# Reading the interface of a minibinder against an Rrf2 regulator

The target is an Rrf2 family transcriptional regulator from Streptococcaceae.

Target sequence: MKNSYKTSDAIHILIYIELYKGEREMTSTAIAKSVSSNPGVIRRLMAQLSQAGLISTQVGKAVPALTRQASDISMLDVYKAVETECHLLQVDQKTNQDCELGRNIKNVLSDSYDQIQTAADAEMARISLADLILSVESEINKEKTIKK

Starting binder, 63 residues: QLATYTEKFKEKERKSFEEEYKEYKKNGGKDPYDEDDDPETMALIVEMYSDVMPEEMKKVYLQ

Modelled complex:
């Protein structure tokens, strides 16, 4: 698995758009500052989210909005929108075929990895963007209470 | 007040594209972010950012 923050950054983008609508500028530069990322990387993620139908933009303005309620967007929707490889585990295809273990282990592990992937997809489908927004708001509120 | 801030933020977007184009030129005319961007994604970025994107950069994205 590559070190990819695409799903994490995409969720961050979506929460930013929903949490700060009507309050902050929604440019790639502004969002990149919040994520601590490059505006070019953010623009690519936003385009992928738009292709997946999760955000819409005004032509020539880059003013994004969610296309549906946050409760209707799952973590799985975001994962599939931005990840090029939707597999948590990959079977090593280059094992020694002259070895009985090496030539037989791939199919055995493939079955187990498919089961793990199915379970992971199901859990991601159960977690909504609305759930994540509520959790983030709860953490922000804890900070305000502590600082008082 | 929002209209004033919108124009200021557009200028920041223009500068970010100018910086990206500089990196593109330094990288021998190749995408500096090393992502497997498909042509549809690149075309959508051009559409989304048409008013802040340099014409030279649009050509790069639409190759």
């Amino acid at each position: 698995m590559k070190n990819s923050y695409k799903t994490s950054d995409a969720i961050h983008i979506l929460i930013y758009i929903e949490l700060y609508k009507g309050e902050r500028e929604m440019t790639s530069t502004a969002i990149a500052k919040s994520v601590s990322s490059n505006p070019g990387v953010i623009r690519r993620l936003m385009a992928q989210l738009s292709q997946a139908g999760l955000i819409s933009t005004q032509v020539g303005k880059a003013v994004p909005a969610l296309t549906r309620q946050a409760s209707d967007i799952s973590m799985l929707d975001v994962y599939k929108a931005v990840e090029t490889e939707c597999h948590l585990l990959q079977v090593d295809q280059k094992t020694n075929q002259d070895c009985e273990l090496g030539r037989n282990i791939k199919n055995v592990l493939s079955d187990s990895y498919d089961q793990i992937q199915t379970a992971a997809d199901a859990e991601m489908a159960r977690i909504s963007l609305a759930d994540l927004i509520l959790s983030v708001e709860s953490e922000i509120n804890k900070e305000k209470t502590i600082k008082k | 007040q929002l209209a004033t801030y919108t124009e200021k933020f557009k200028e920041k977007e223009r500068k970010s594209f100018e910086e990206e184009y500089k990196e593109y030129k330094k990288n021998g005319g190749k995408d500096p972010y090393d992502e497997d961007d498909d042509p549809e994604t690149m075309a959508l970025i051009v559409e989304m950012y048409s008013d802040v994107m340099p014409e030279e950069m649009k050509k790069v994205y639409l190759q």

The target's site includes a stretch from Glu25 to Thr29, Asn38 and the helix running from Pro39 to Gln51, and a strand and loop from Thr57 to Pro64. All structures and binding outcomes here are computed predictions, and none comes from an experiment. Each variant is built on the reference, the best design so far, and compared with it.

## The binder's two main helices and the loop between them

What follows from combining S16E, Y33S and M48Y? This variant scores below the reference. Binder residue 16 trades the target's Pro39 and Arg43 for Thr29. Binder Tyr33 lay against target Asn38, Gly40, Val41 and Arg44, whereas the small serine only grazes Arg44. Binder Tyr48 still meets target Met46 and Ala47 but lacks the methionine's backbone hydrogen bond to Ala62. The binder shifts position, and no single mutation can be blamed.

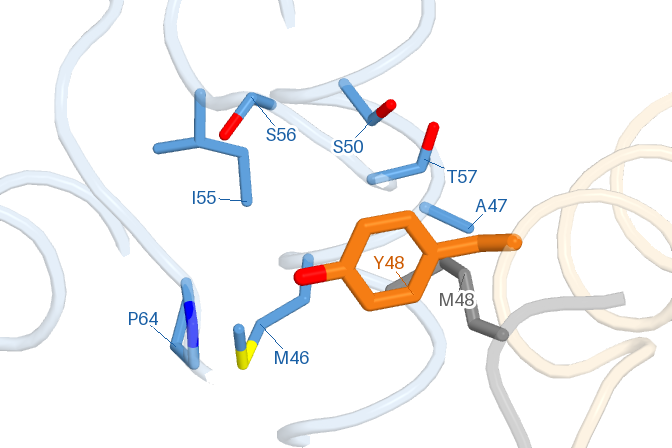
M48Y is shown with target Met46, Ala47, Ser50 and Ile55, with the old side chain gray, the new one orange and target residues blue. Only one of the repeated predictions is pictured each time, with dashes for its possible hydrogen bonds; the text counts only contacts that most of the models share.

How do S16T and L44V compare? They score level with the reference, which stays. Binder Thr16 loses serine's hydrogen bond to target Arg43, while binder Val44 touches target Ala47 and Gln51 as leucine did. These modest substitutions appear to be tolerated.

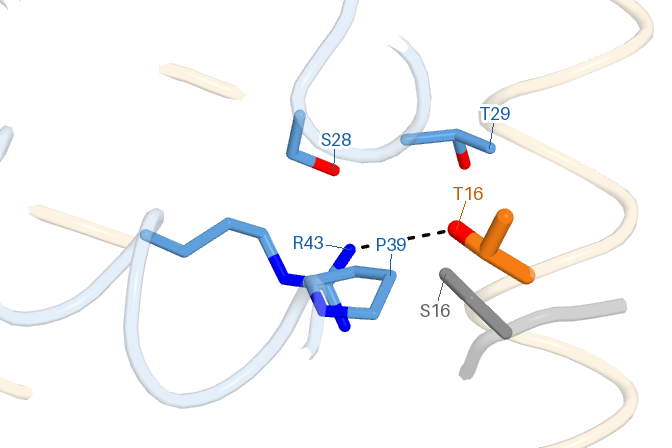
S16T is shown with target Thr29, Pro39 and Arg43.

What about F9E with Y33F? The pair is predicted to diminish binding sharply, and no reliable bound arrangement emerges. Binder Phe9 had rested on target Glu25 and Thr27, and binder Tyr33 had hydrogen-bonded to target Asn38. Either the new charge or the missing hydroxyl could be responsible.

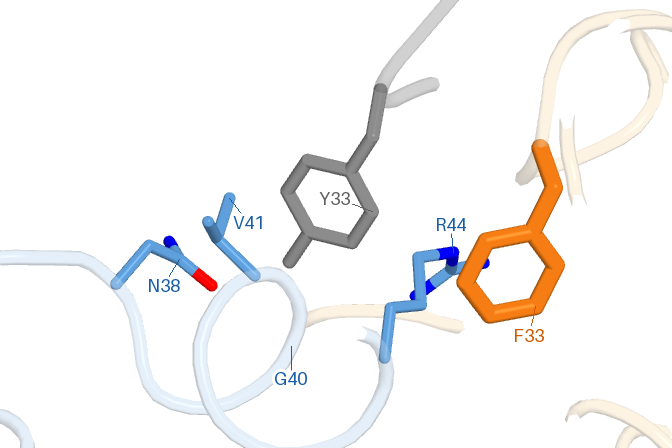
Y33F, overlaid on the earlier design's pose, is shown with target Asn38, Gly40, Val41 and Arg44.

How does the binder respond to D31Y and D37K? Predicted binding is essentially unchanged, and the reference stays. Both loop aspartates formed salt bridges with target Arg44; the tyrosine merely brushes it, and the lysine makes no lasting contact. These two bridges seem dispensable here.

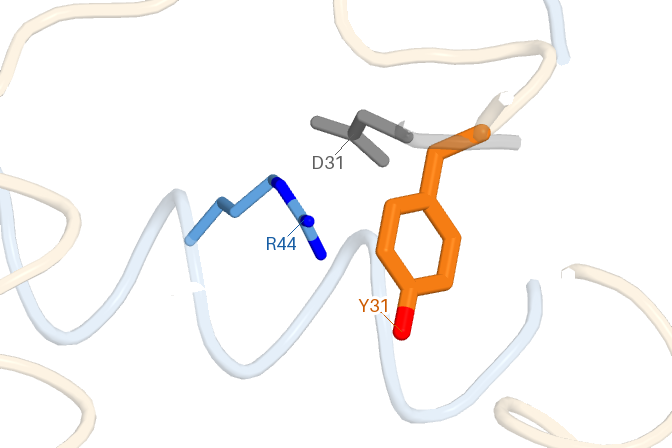
D31Y is shown with target Arg44.

Where do F9L, F17M and S50L leave the design? It scores about even, so none is kept. In the binder's first helix, Leu9 still covers target Glu25 and Thr27, and Met17 still lies against target Arg43, suggesting that neither spot needs an aromatic ring. Binder residue 50 only skims target Gly60 either way.

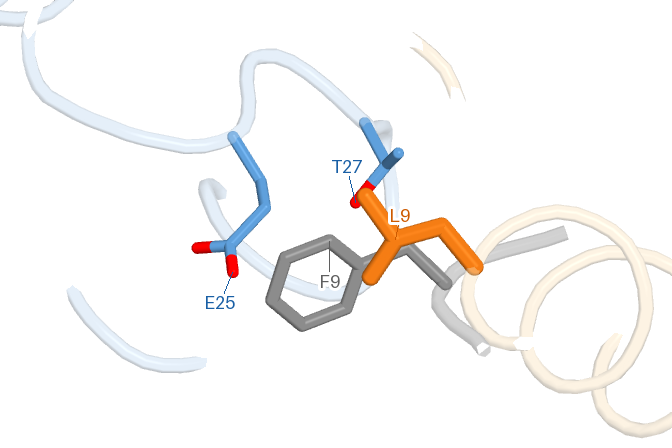
F9L is shown with target Glu25 and Thr27.

What is the effect of S16D and E40D? Together they are predicted to diminish binding. Binder Asp16 turns the hydrogen bond with target Arg43 into a salt bridge, and binder residue 40 remains peripheral. However, binder Ile45 loses target Arg43 and binder Tyr61 loses target Arg44. An added salt bridge does not guarantee a better design.

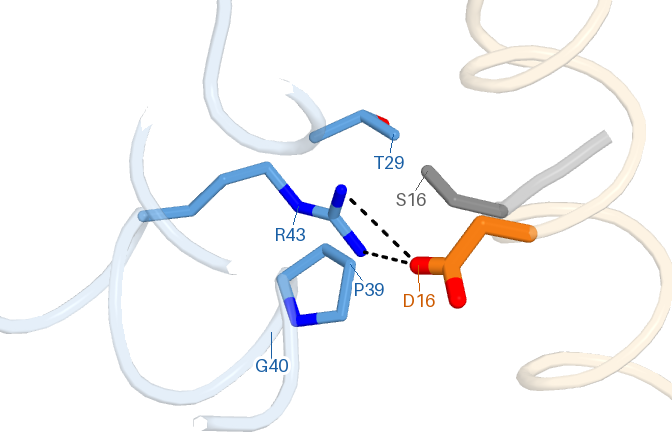
S16D is shown with target Thr29, Pro39 and Arg43.

How do E13D and L44A fare? The variant scores below the reference. Binder Glu13 hydrogen-bonded to target Ser28 and Thr29 and formed a salt bridge with Arg43. Aspartate, one carbon shorter, keeps the Ser28 bonds but loses the other two partners. Binder Ala44 retains leucine's partners, so lost reach at position 13 is the likelier cause.

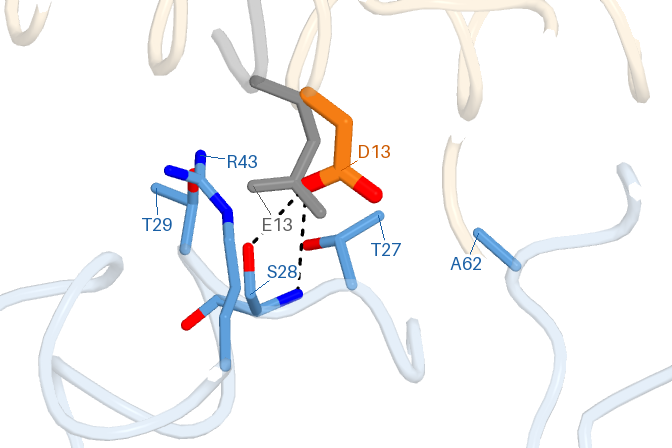
E13D is shown with target Thr27, Ser28, Thr29 and Arg43.

What happens with E13R, E20L and S50P? The score falls far below the reference, with no dependable placement of the binder. Binder Glu13 and Glu20 both paired with target Arg43, and Glu20 also with Arg44. Reversing one charge and removing the other plausibly spoils that match, though the proline may also constrain the binder's loop.

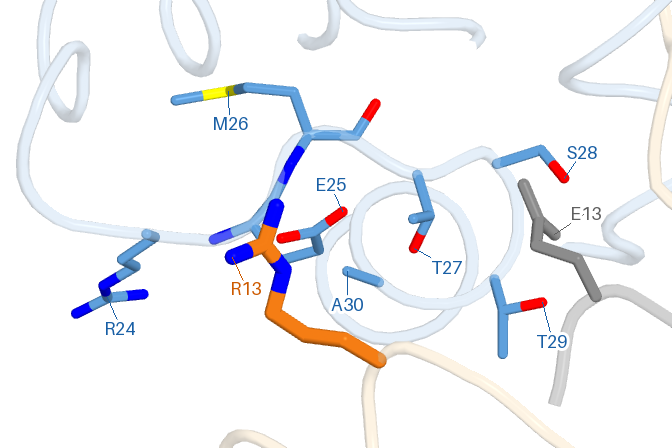
E13R, overlaid on the earlier design's pose, is shown with target Thr27, Ser28 and Thr29.

## The target's arginines and the rim of the site

What do T4E, F17L and E47I bring? They are predicted to boost binding, and the variant becomes the reference. Binder Leu17 takes over phenylalanine's contact with target Arg43. Binder residue 47 exchanges a backbone hydrogen bond with target Gly60 for packing against Val59, a natural partner for isoleucine. Binder residue 4 makes no stable contact. The new hydrophobic pairing may help, but it is not tested alone.

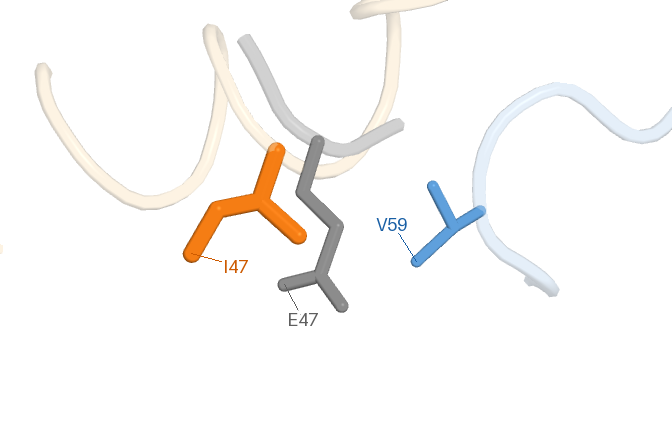
E47I is shown with target Val59.

How does the design take L17A, Y33N and E35Q? Predicted binding is greatly diminished, and the complex has no trustworthy arrangement. Binder Leu17 had covered part of target Arg43, while binder Tyr33 and Glu35 both touched target Arg44. Shrinking the leucine and tyrosine probably removes useful packing around the two arginines.

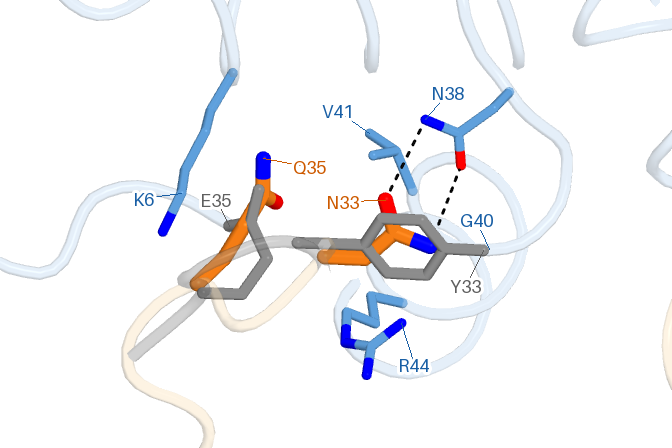
Y33N and E35Q are shown with target Lys6, Asn38, Gly40, Val41 and Arg44.

What comes of L2P and S50D? This variant scores above the reference and replaces it. Binder residue 2 has no steady hold on the target before or after, and binder residue 50 gives up a faint touch on target Val59. The contacts do not explain the gain.

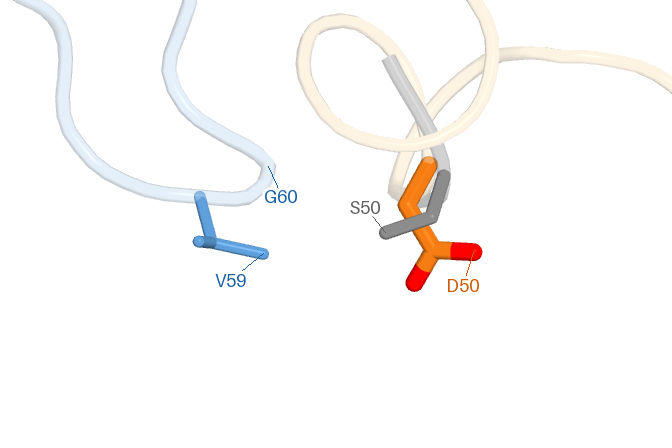
S50D is shown with target Val59 and Gly60.

And L17E with L44V? The variant scores far below the reference and cannot be placed with confidence. Binder Leu44 had touched target Ala47 and Gln51, but valine was tolerated there earlier, so suspicion falls on binder Glu17. Although it sits by target Arg43, this position seems to want a greasy side chain against the arginine's carbon stem.

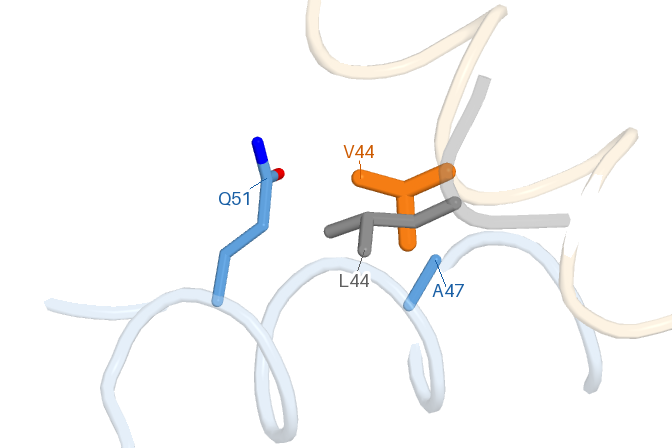
L44V is shown with target Ala47 and Gln51.

## The binder's N-terminal region and central loop

What is the result of F9E with M42K? The pair is predicted to boost binding and is carried into a new reference. Binder Glu9 keeps phenylalanine's partners, target Glu25 and Thr27, despite the like charge of Glu25. Binder residue 42 drops a marginal contact with target Arg44, which binder Glu35 and Asp37 also release. Meanwhile binder Tyr5 settles on target Thr27 and Ala62 and hydrogen-bonds to the Met26 backbone, which may account for the gain. The earlier setback with F9E now points more toward Y33F, although the surrounding sequence differs.

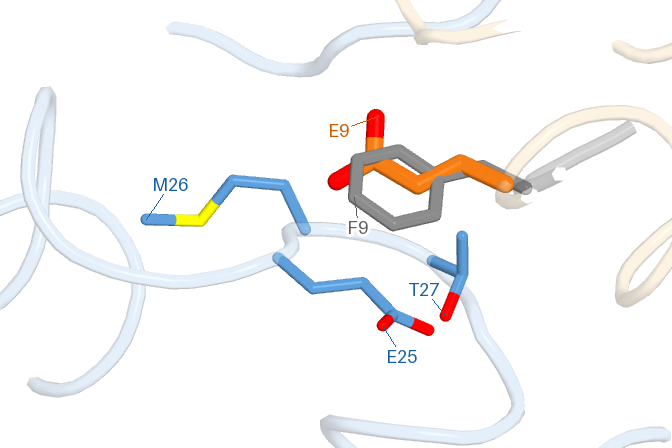
F9E is shown with target Glu25, Met26 and Thr27.

How do P2S, K10A and E35R perform? They score far below the reference. Binder positions 2 and 10 stay off the target, while binder Arg35 lacks glutamate's hydrogen bond to the backbone of target Met1. Binder Tyr5 loses its bond to target Met26, and binder Tyr33 leaves target Gly40. These losses may outweigh new contacts at binder Ile45 and Ile47.

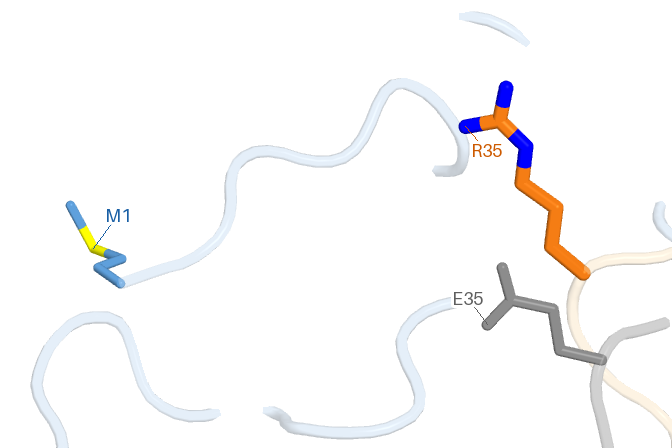
E35R is shown with target Met1.

What do S16L and D31E do? They are predicted to diminish binding substantially. Binder Leu16 touches target Pro39 but gives up serine's hydrogen bonds to Arg43, and binder Glu31 loses aspartate's bridge to target Arg44. The salt bridges from binder Glu13 to target Arg43 and from binder Glu20 to target Arg44 also vanish. Since losing the bridge at position 31 was tolerated earlier, the bulky leucine is the stronger suspect.

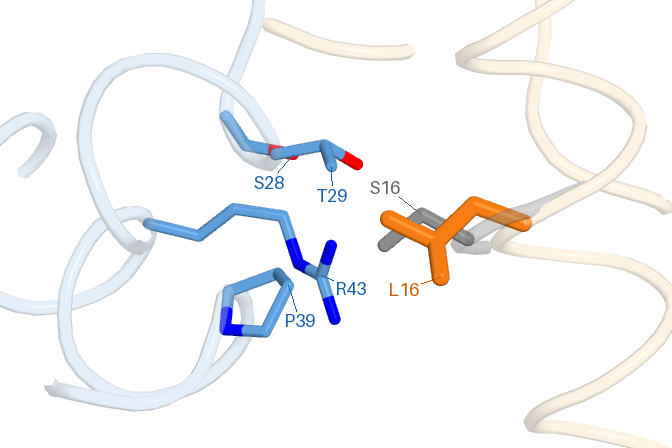
S16L is shown with target Ser28, Thr29, Pro39 and Arg43.

How does Y33F behave alongside E35P? The score lands far below the reference. Of tyrosine's four target partners, binder Phe33 keeps only Asn38, and binder Pro35 loses the bond to target Met1. The binder shifts, breaking the bond from its Tyr5 to target Met26. The missing hydroxyl, a stiffened loop or both could be at fault.

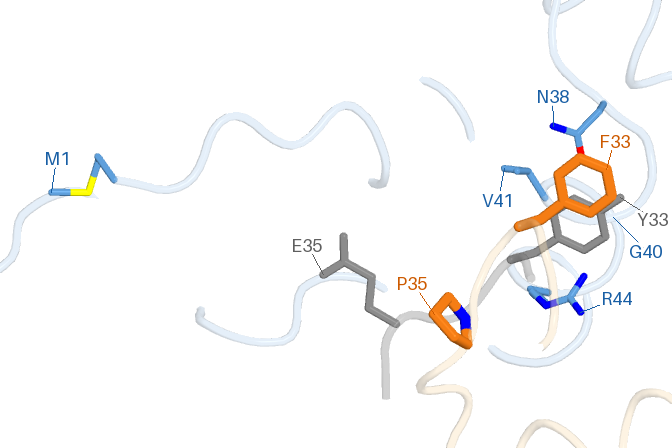
Y33F and E35P are shown with target Met1, Asn38, Gly40, Val41 and Arg44.

## The interface as a whole

The best design carries L2P, T4E, F9E, F17L, M42K, E47I and S50D. It scores far above the starting binder, and its interface is predicted with confidence.

Final sequence: QPAEYTEKEKEKERKSLEEEYKEYKKNGGKDPYDEDDDPETKALIVIMYDDVMPEEMKKVYLQ

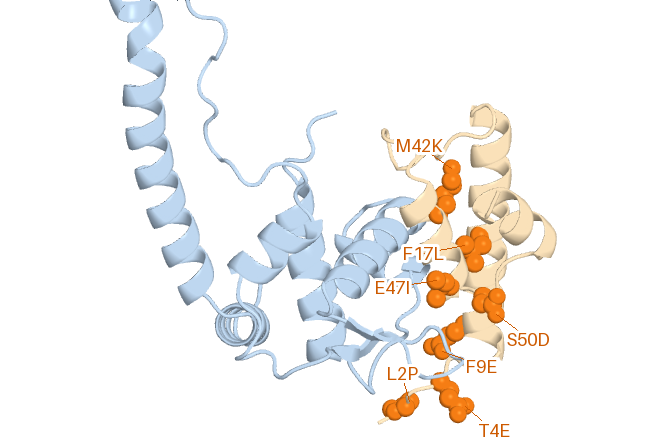
The final complex has the target in pale blue and the binder in pale orange, with side chains that differ from the start as orange spheres.

The predictions favor a binder that surrounds target Arg43 and Arg44 with both acidic and hydrophobic side chains. On the binder, that means a glutamate at 13 long enough to span target Ser28 and Arg43, another at 20 bridging both arginines, a small hydroxyl residue at 16, and a sizeable hydrophobic residue such as leucine at 17. Tyrosine is favored at 33, against target Asn38, Gly40, Val41 and Arg44: every variant replacing it scores lower, though always with other mutations present.

Around this core, binder Tyr5 covers target Met26, Thr27 and Ala62 to Pro64, and binder Glu35 bonds to target Met1. Binder Leu44, Ile45, Met48 and Tyr49 pack along the target's arginine-bearing helix. Binder positions 9, 37 and 50 appear more forgiving.

As far as these combined mutations can show, the predictions argue against shortening or reversing the charge of binder Glu13, putting an acid or a bulky group at 16, using alanine or glutamate at 17, and replacing Tyr33 or Glu35.